The target is ribosomal RNA large subunit methyltransferase H from Beijerinckia indica subsp. indica.

Target sequence: MRLQLIGIGRTKAGAERELTARYLERAGQAGRAIGFPSVELREIEESRARRGDERKAQEGKAIRALLQPASLIVAFDEHGRSIDSEGFADCLGQARDSGKAMMHFLIGGADGLEPALTESAAFVFAFGKMTWPHQLVRIMAAEQIYRAMTILGHHPYHRA

Starting binder: GRRRRRRVLRRARRLFRRNYPLGDDVFGVILRVFFELNQFLEPDSPEEAALASAFQSRFLELLVSGEVDMSEDEESALEKFFSAMEEVLDS

Modelled complex:
């Protein structure tokens, strides 16, 4: 199953971008032998619309242009379900075992995701109850994807 | 207050010692400590929610400003992380 992280906002060169890239590269390397042949990042520019609902709608349209027809959609949203690393890994493993060709991971911009995207997602997860800046959510999601590959591949990186 | 700030700093150091000595990637350990510290703070407390936001903002600033980079040795990166967290607690 191919994995694609879709993030709103472009990152500049620096440690933020390098951390995300590090974990996605490690996830791709760890995932190949266990049924995850590729992991990639797609960045969408933040909308400049004056209103928050317009920004989310424009960003949502751009996200939908990237979605594959027979894919599984995971949204990261502050109102999502809390899940631990083992539960997240099980989610990826079950989707792979069900024969899904692609899993999309959606991370909104400063205003969050368009509600229609979160409503249509198969899963909506949060990184606890605190609000997080979307730049940190991207790094955390990349690290959790790598961690999920290590859990499914029985690599000692993850410790319960 | 000062008592609360000291408690938060002690928690951060304990979480770090729990996660670091196992040869893990230092940035992965920093992210985990940071995540667990945010769960330790009470979201219903305005003061603690503001503290969590300040930690998040300061950590993001360290990454974006180039104060911490991926070529830096691990001890230097950790020192900068904890120094920045202490600055947040003192402000």
């Amino acid at each position: 199953m191919r994995l694609q992280l879709i993030g709103i906002g472009r990152t500049k060169a620096g440690a933020e971008r390098e951390l995300t890239a590090r974990y996605l590269e490690r996830a791709g390397q760890a995932g190949r032998a266990i049924g995850f042949p590729s992991v990639e990042l797609r960045e969408i520019e933040e909308s400049r619309a004056r209103r928050g609902d317009e920004r989310k709608a424009q960003e949502g349209k751009a996200i939908r242009a990237l979605l594959q027809p027979a894919s599984l959609i995971v949204a990261f949203d502050e109102h999502g379900r809390s899940i631990d690393s083992e539960g997240f890994a099980d989610c990826l493993g079950q989707a792979r075992d069900s024969g899904k060709a692609m899993m999309h991971f959606l991370i909104g911009g400063a205003d969050g995701l368009e509600p229609a995207l979160t409503e249509s997602a198969a899963f909506v997860f949060a990184f606890g109850k605190m609000t997080w800046p979307h730049q940190l959510v991207r790094i955390m999601a990349a690290e959790q994807i790598y961690r999920a590959m290590t859990i499914l591949g029985h690599h000692p990186y993850h410790r319960a | 207050g000062r008592r609360r700030r000291r408690r938060v700093l002690r928690r951060a150091r304990r979480l770090f010692r729990r996660n670091y000595p196992l040869g893990d990637d230092v940035f992965g350990v920093i992210l985990r400590v940071f995540f667990e510290l945010n769960q330790f703070l009470e979201p219903d407390s305005p003061e603690e929610a503001a503290l969590a936001s300040a930690f998040q903002s300061r950590f993001l600033e360290l990454l974006v400003s180039g104060e911490v980079d991926m070529s830096e040795d691990e001890e230097s990166a950790l020192e900068k992380f904890f120094s920045a967290m202490e600055e947040v607690l003192d402000s």

Every structure and binding effect described here came from computation, not experiment.

## Candidate 1: L31Y/F35N

Engineered into the starting design, L31Y/F35N loosened predicted binding, leaving no reliable pose. In the binder's second helix, L31 had packed against the target's Y23 and I139, and F35 against its F127. Adding polar groups to these hydrophobic contacts may have been costly.

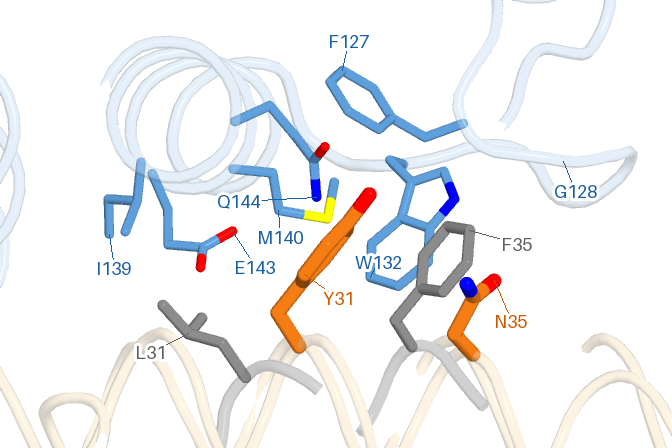
L31Y/F35N overlaid on the earlier pose near the target's F127 and I139, with old side chains gray, new ones orange and target residues blue. Only one of the repeated predictions is pictured each time, with dashes for its possible hydrogen bonds; the text follows the consensus of the predictions, so the two can differ.

## Candidate 2: L22I/V68T

For L22I/V68T, the prediction was a setback, with the binder's placement uncertain. Both loop residues had only grazed the target, L22 at R159 and V68 at A15, so their contacts hardly explained the loss.

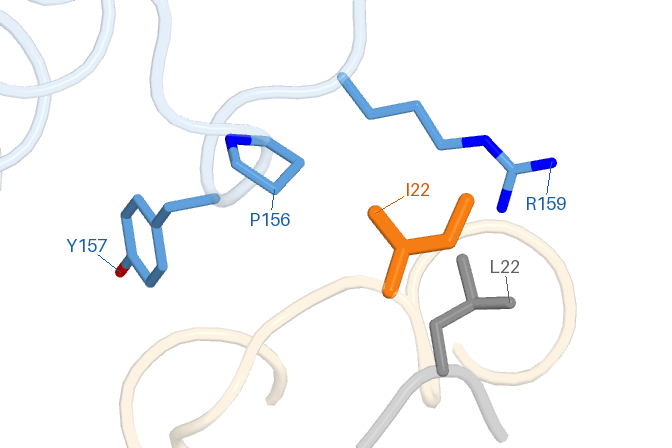
L22I near the target's Y157 and R159.

## Candidate 3: D25L/R32V

The D25L/R32V form was predicted to perform worse than the incumbent and could not be confidently placed. Binder loop residue D25 had formed salt bridges with the target's R22 and R26 and a hydrogen bond with its Y23. Leucine can do neither, which perhaps outweighed any relief from removing R32's positive charge near the target's R147.

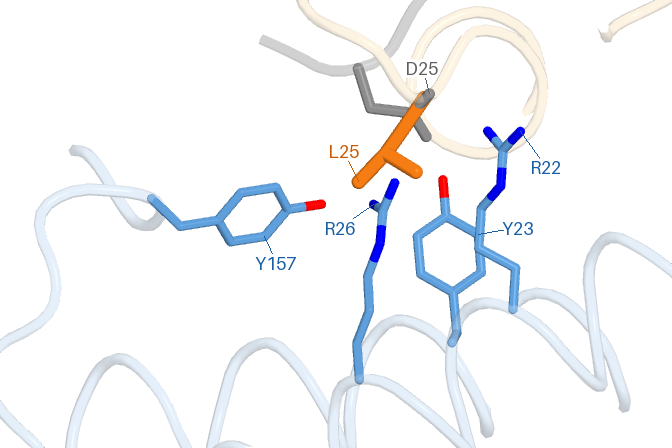
D25L overlaid on the earlier pose near the target's R22, Y23 and R26.

## Candidate 4: L22A/F34W

L22A/F34W seemed to diminish modelled affinity, and no dependable pose emerged. The binder's L22 had been peripheral, but F34, in the second helix, had rested against the target's W132. A larger ring may have crowded that spot.

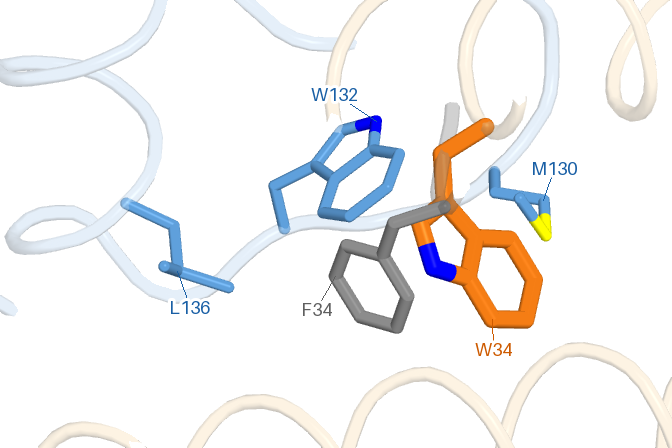
F34W near the target's M130, W132 and L136.

## Candidate 5: D25V/L60M

In the D25V/L60M variant, predicted recognition was poorer than in the incumbent, and the pose was doubtful. Valine again removed the binder's acidic group at 25, a plausible cause. Methionine also replaced L60, which had packed from the third helix against the target's P133, Q135 and L136.

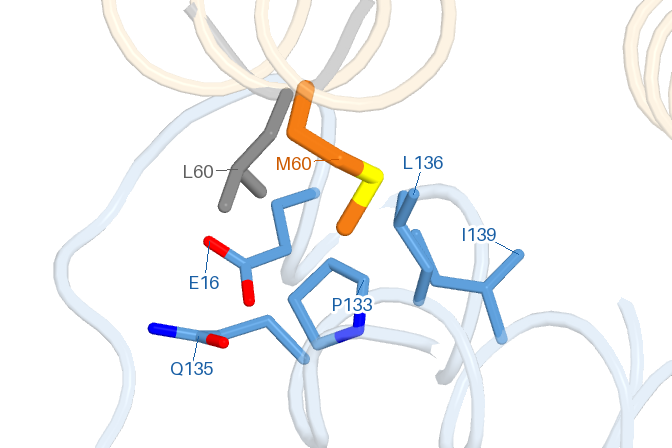
L60M overlaid on the earlier pose near the target's P133, Q135 and L136.

## Candidate 6: F27V/N38W

Predicted binding under F27V/N38W was impaired, with no convincing pose. In the second helix, F27 had contacted the target's L19, and N38 its M130 and W132. Valine may have been too short, or tryptophan too bulky.

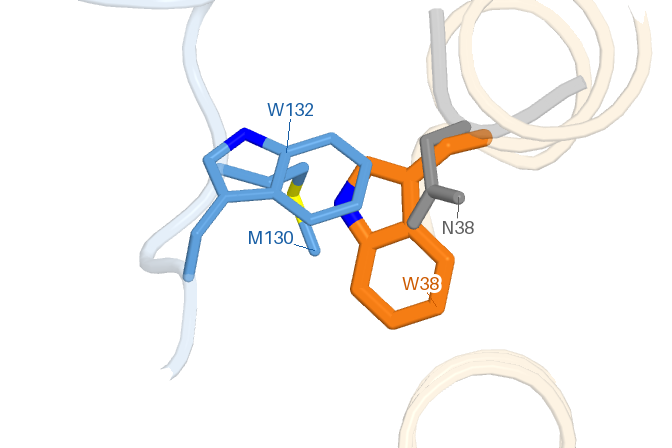
N38W near the target's M130 and W132.

## Candidate 7: F35I/Q39N

Introducing F35I/Q39N tightened predicted binding, and this design became the incumbent. Where F35 had met the target's F127, I35 packed against its M140. Further along the second helix, Q39 had brushed the target's G128, and N39 lightly touched its F127, G128 and K129. Isoleucine, unlike the earlier asparagine, kept position 35 hydrophobic and may have fitted better, though neither edit was tested alone.

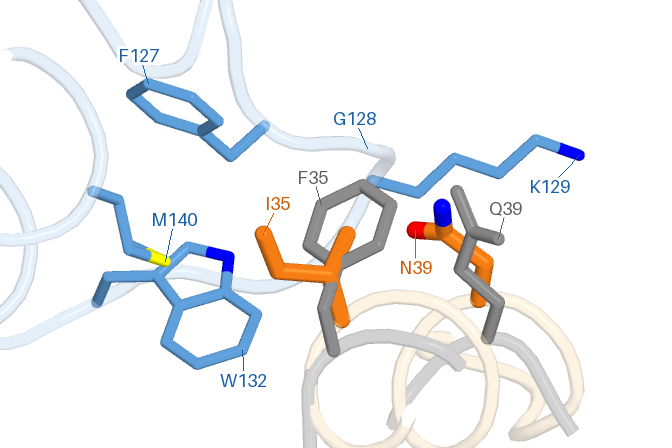
F35I/Q39N near the target's F127, G128, K129 and M140.

## Candidate 8: N38A/Q56K

N38A/Q56K amounted to a large predicted setback, without a trustworthy pose. Q56, in the binder's third helix, had hydrogen-bonded to the target's T131 backbone while packing against its W132, P133 and L136. Lysine probably suited this snug site poorly, and alanine trimmed away the side chain through which N38 had met the same W132.

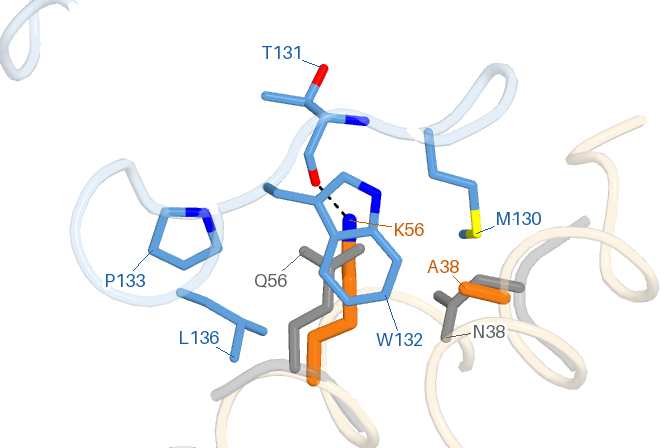
N38A/Q56K near the target's T131, W132 and P133.

## Candidate 9: R32L/L60I

Against the target, the R32L/L60I form was computed to perform worse than the incumbent. L32 removed the like-charge pairing with the target's R147 but made only glancing contact there. I60 kept the target's P133 and traded its Q135 for L136. Neither change clearly explained the decline, but removing the apparent repulsion had not sufficed for a gain.

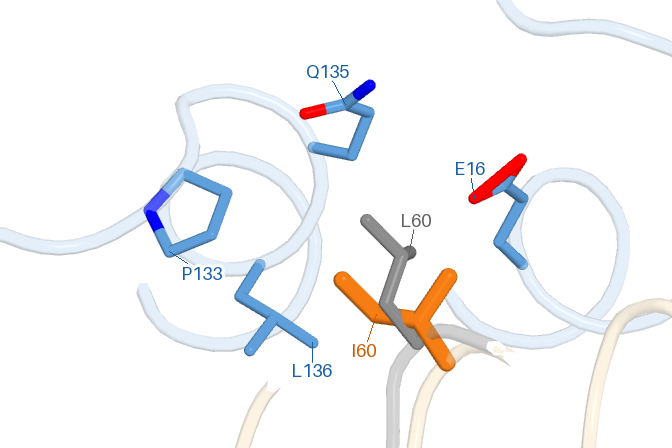
L60I near the target's P133, Q135 and L136.

## Candidate 10: P43G/Q56M

P43G/Q56M appeared to diminish predicted affinity sharply, leaving the pose unresolved. The binder's P43 had lain against the target's K129 and M130, and glycine may have slackened its loop. Methionine approximates Q56 in size but lacks the amide that had bonded to the target's T131.

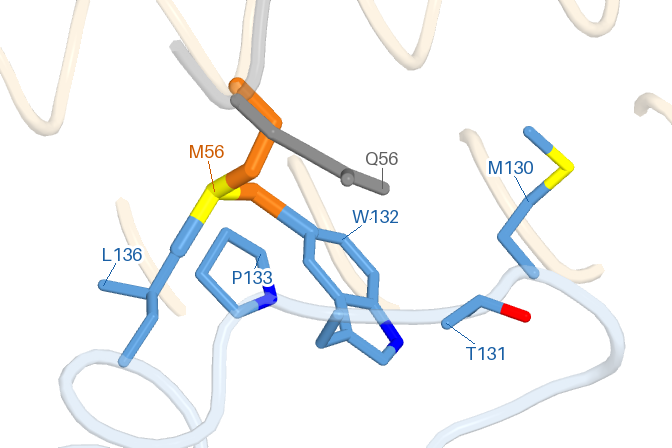
Q56M near the target's T131, W132 and P133.

## Candidate 11: D25N/Q56I

In the D25N/Q56I variant, modelled recognition was far poorer than in the incumbent, with no credible placement. Asparagine preserved D25's shape but not the charge paired with the target's R26. Isoleucine could not reproduce Q56's hydrogen bond to the target's T131. Either loss could have mattered.

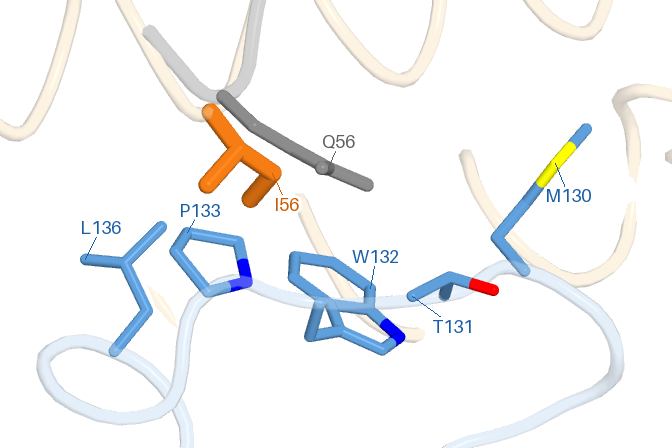
Q56I overlaid on the earlier pose near the target's T131 and W132.

## Candidate 12: R32G/L60W

Predicted binding under R32G/L60W was severely impaired, and the pose was uncertain. Glycine, replacing the arginine near the target's R147, may have weakened the binder's second helix. Tryptophan may have overfilled L60's place against the target's P133 and Q135.

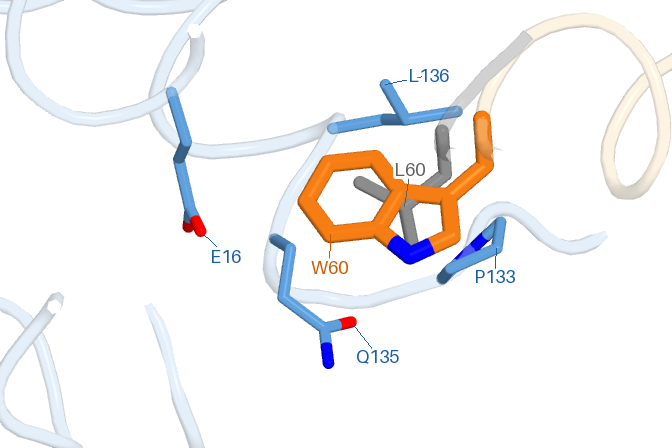
L60W near the target's P133, Q135 and L136.

## Candidate 13: G28V/R32Y

Built into the incumbent, G28V/R32Y greatly loosened predicted binding despite new contacts. Y32 hydrogen-bonded to the target's E143 and Q144 and packed against its E143 and R147. V28 packed against the target's Y23 and E143, but G28's backbone hydrogen bond to Y23 disappeared. The binder's L31 also lost the target's E143, and its M70 lost R22, suggesting that added bulk had displaced the binder.

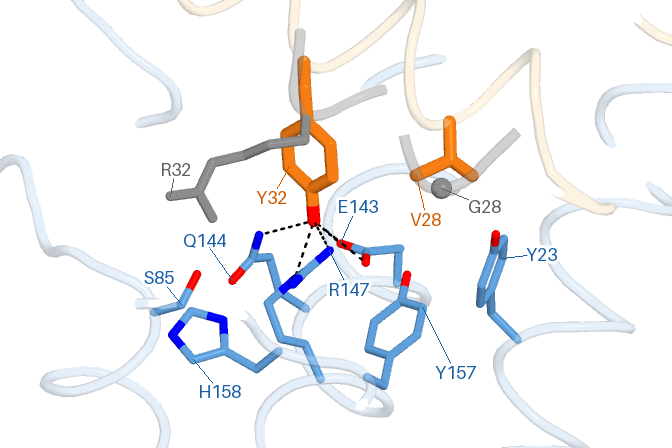
G28V/R32Y near the target's Y23, E143, Q144 and R147.

## Candidate 14: N38D/A49K

The prediction for N38D/A49K was a major setback, with no reliable pose. The binder's N38 had packed against the target's W132, while A49, in the third helix, had just reached its M130. Charges beside these hydrophobic residues were probably unfavorable.

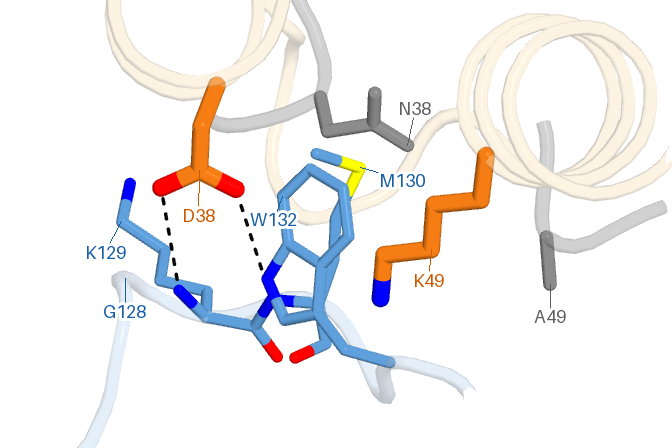
N38D/A49K near the target's M130 and W132.

## Candidate 15: A12G/F34L

The A12G/F34L form was predicted to perform far better than the incumbent, and replaced it. Position 12, in the first helix, made no persistent target contact before or after. L34 packed against the target's W132, as F34 had. Alongside the earlier tryptophan result, this suggested that a smaller hydrophobic residue fitted better, although an indirect contribution from A12G remained possible.

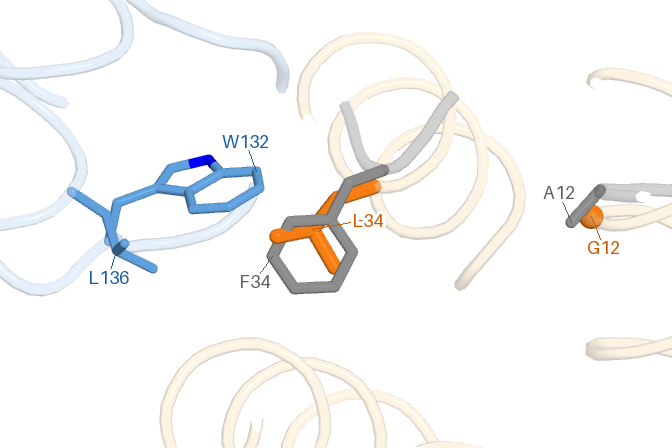
A12G/F34L, with the target's W132 and L136.

## Candidate 16: N19H/A52S

N19H/A52S seemed to reduce computed affinity. In the first helix, H19 lost N19's faint contact with the target's R159. In the third, S52 packed against the target's M130 as alanine had, but its hydroxyl may have suited that nonpolar neighbor less well.

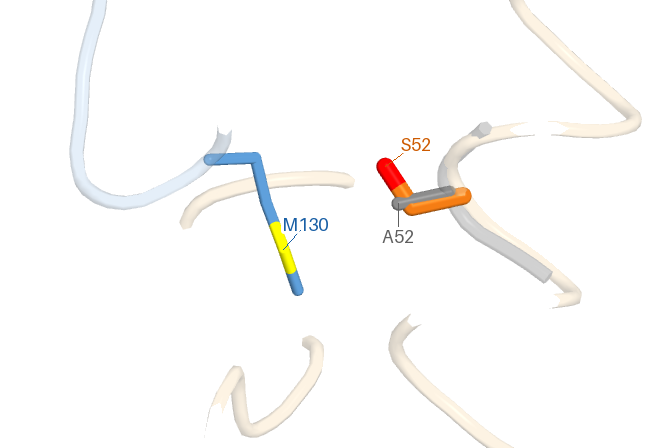
A52S beside the target's M130.

## Candidate 17: N38P/A52R/Q56D

In the N38P/A52R/Q56D variant, predicted recognition fell far below the incumbent's, and no pose was convincing. All three binder positions had contacted the target's M130–P133 loop. Proline could have distorted the second helix, arginine crowded the target's M130, and aspartate failed to replace Q56's hydrogen bond.

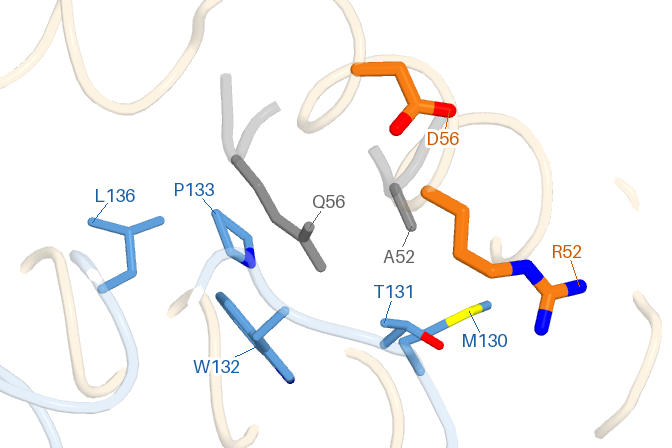
A52R/Q56D overlaid on the earlier pose near the target's M130, T131 and W132.

## Candidate 18: V26A/V29I/L37M

Predicted binding under V26A/V29I/L37M was improved, and the edits were kept. None of these second-helix positions steadily contacted the target before or after. Elsewhere, the binder's R32 gained packing against the target's R147, while N38 lost its contact with the target's M130. The helix may have settled differently, but the contacts left the cause open.

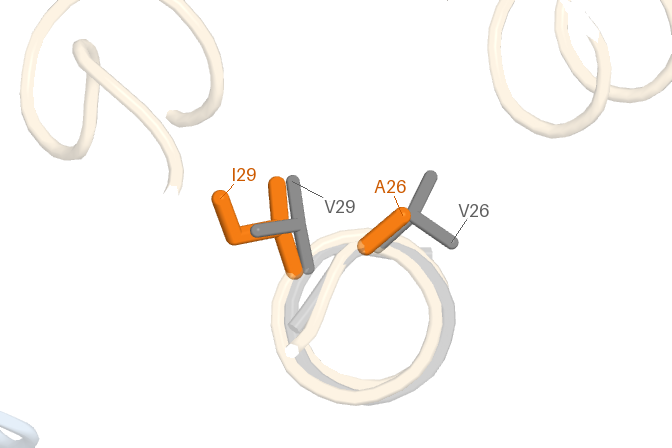
V26A/V29I, with no target residue close enough to be drawn.

## What the predictions favor

The best design was candidate 18, carrying A12G/V26A/V29I/F34L/F35I/L37M/Q39N. Its interface was confidently modelled, and its predicted binding far exceeded that of the start.

Final binder: GRRRRRRVLRRGRRLFRRNYPLGDDAFGIILRVLIEMNNFLEPDSPEEAALASAFQSRFLELLVSGEVDMSEDEESALEKFFSAMEEVLDS

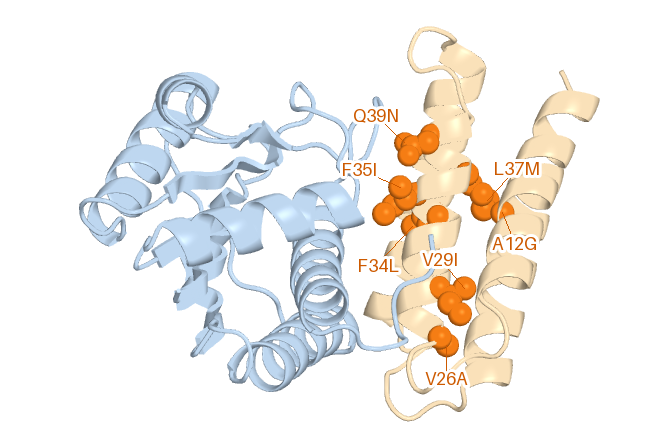
The final complex, with the target pale blue, the binder pale orange and changed side chains as orange spheres.

The predictions favored a hydrophobic core of moderately sized side chains: binder L34 and I35 against the target's W132, I35 also against M140, and L31 against I139 and E143. From the third helix, binder F59 and L60 covered the target's L136, with L60 also reaching P133 and Q135. Binder F27, L63 and M70 gathered around the target's L19, while P43 and the small A52 met its M130.

Polar contacts appeared to anchor this packing. The models favored an acid at binder position 25 for the target's R26, Y23 and Y157, glycine at 28 for close approach to Y23, a neutral amide at 38 beside W132, and glutamine at 56 for the T131 backbone. R32 stayed despite the target's nearby R147, and finally hydrogen-bonded to its R159 backbone.

Every candidate that replaced binder D25, R32, N38, Q56 or L60 fared worse, as did those adding bulk at 28 or 34, or charge beside the target's M130 and W132. Because edits always came in groups, these are patterns to avoid rather than isolated effects.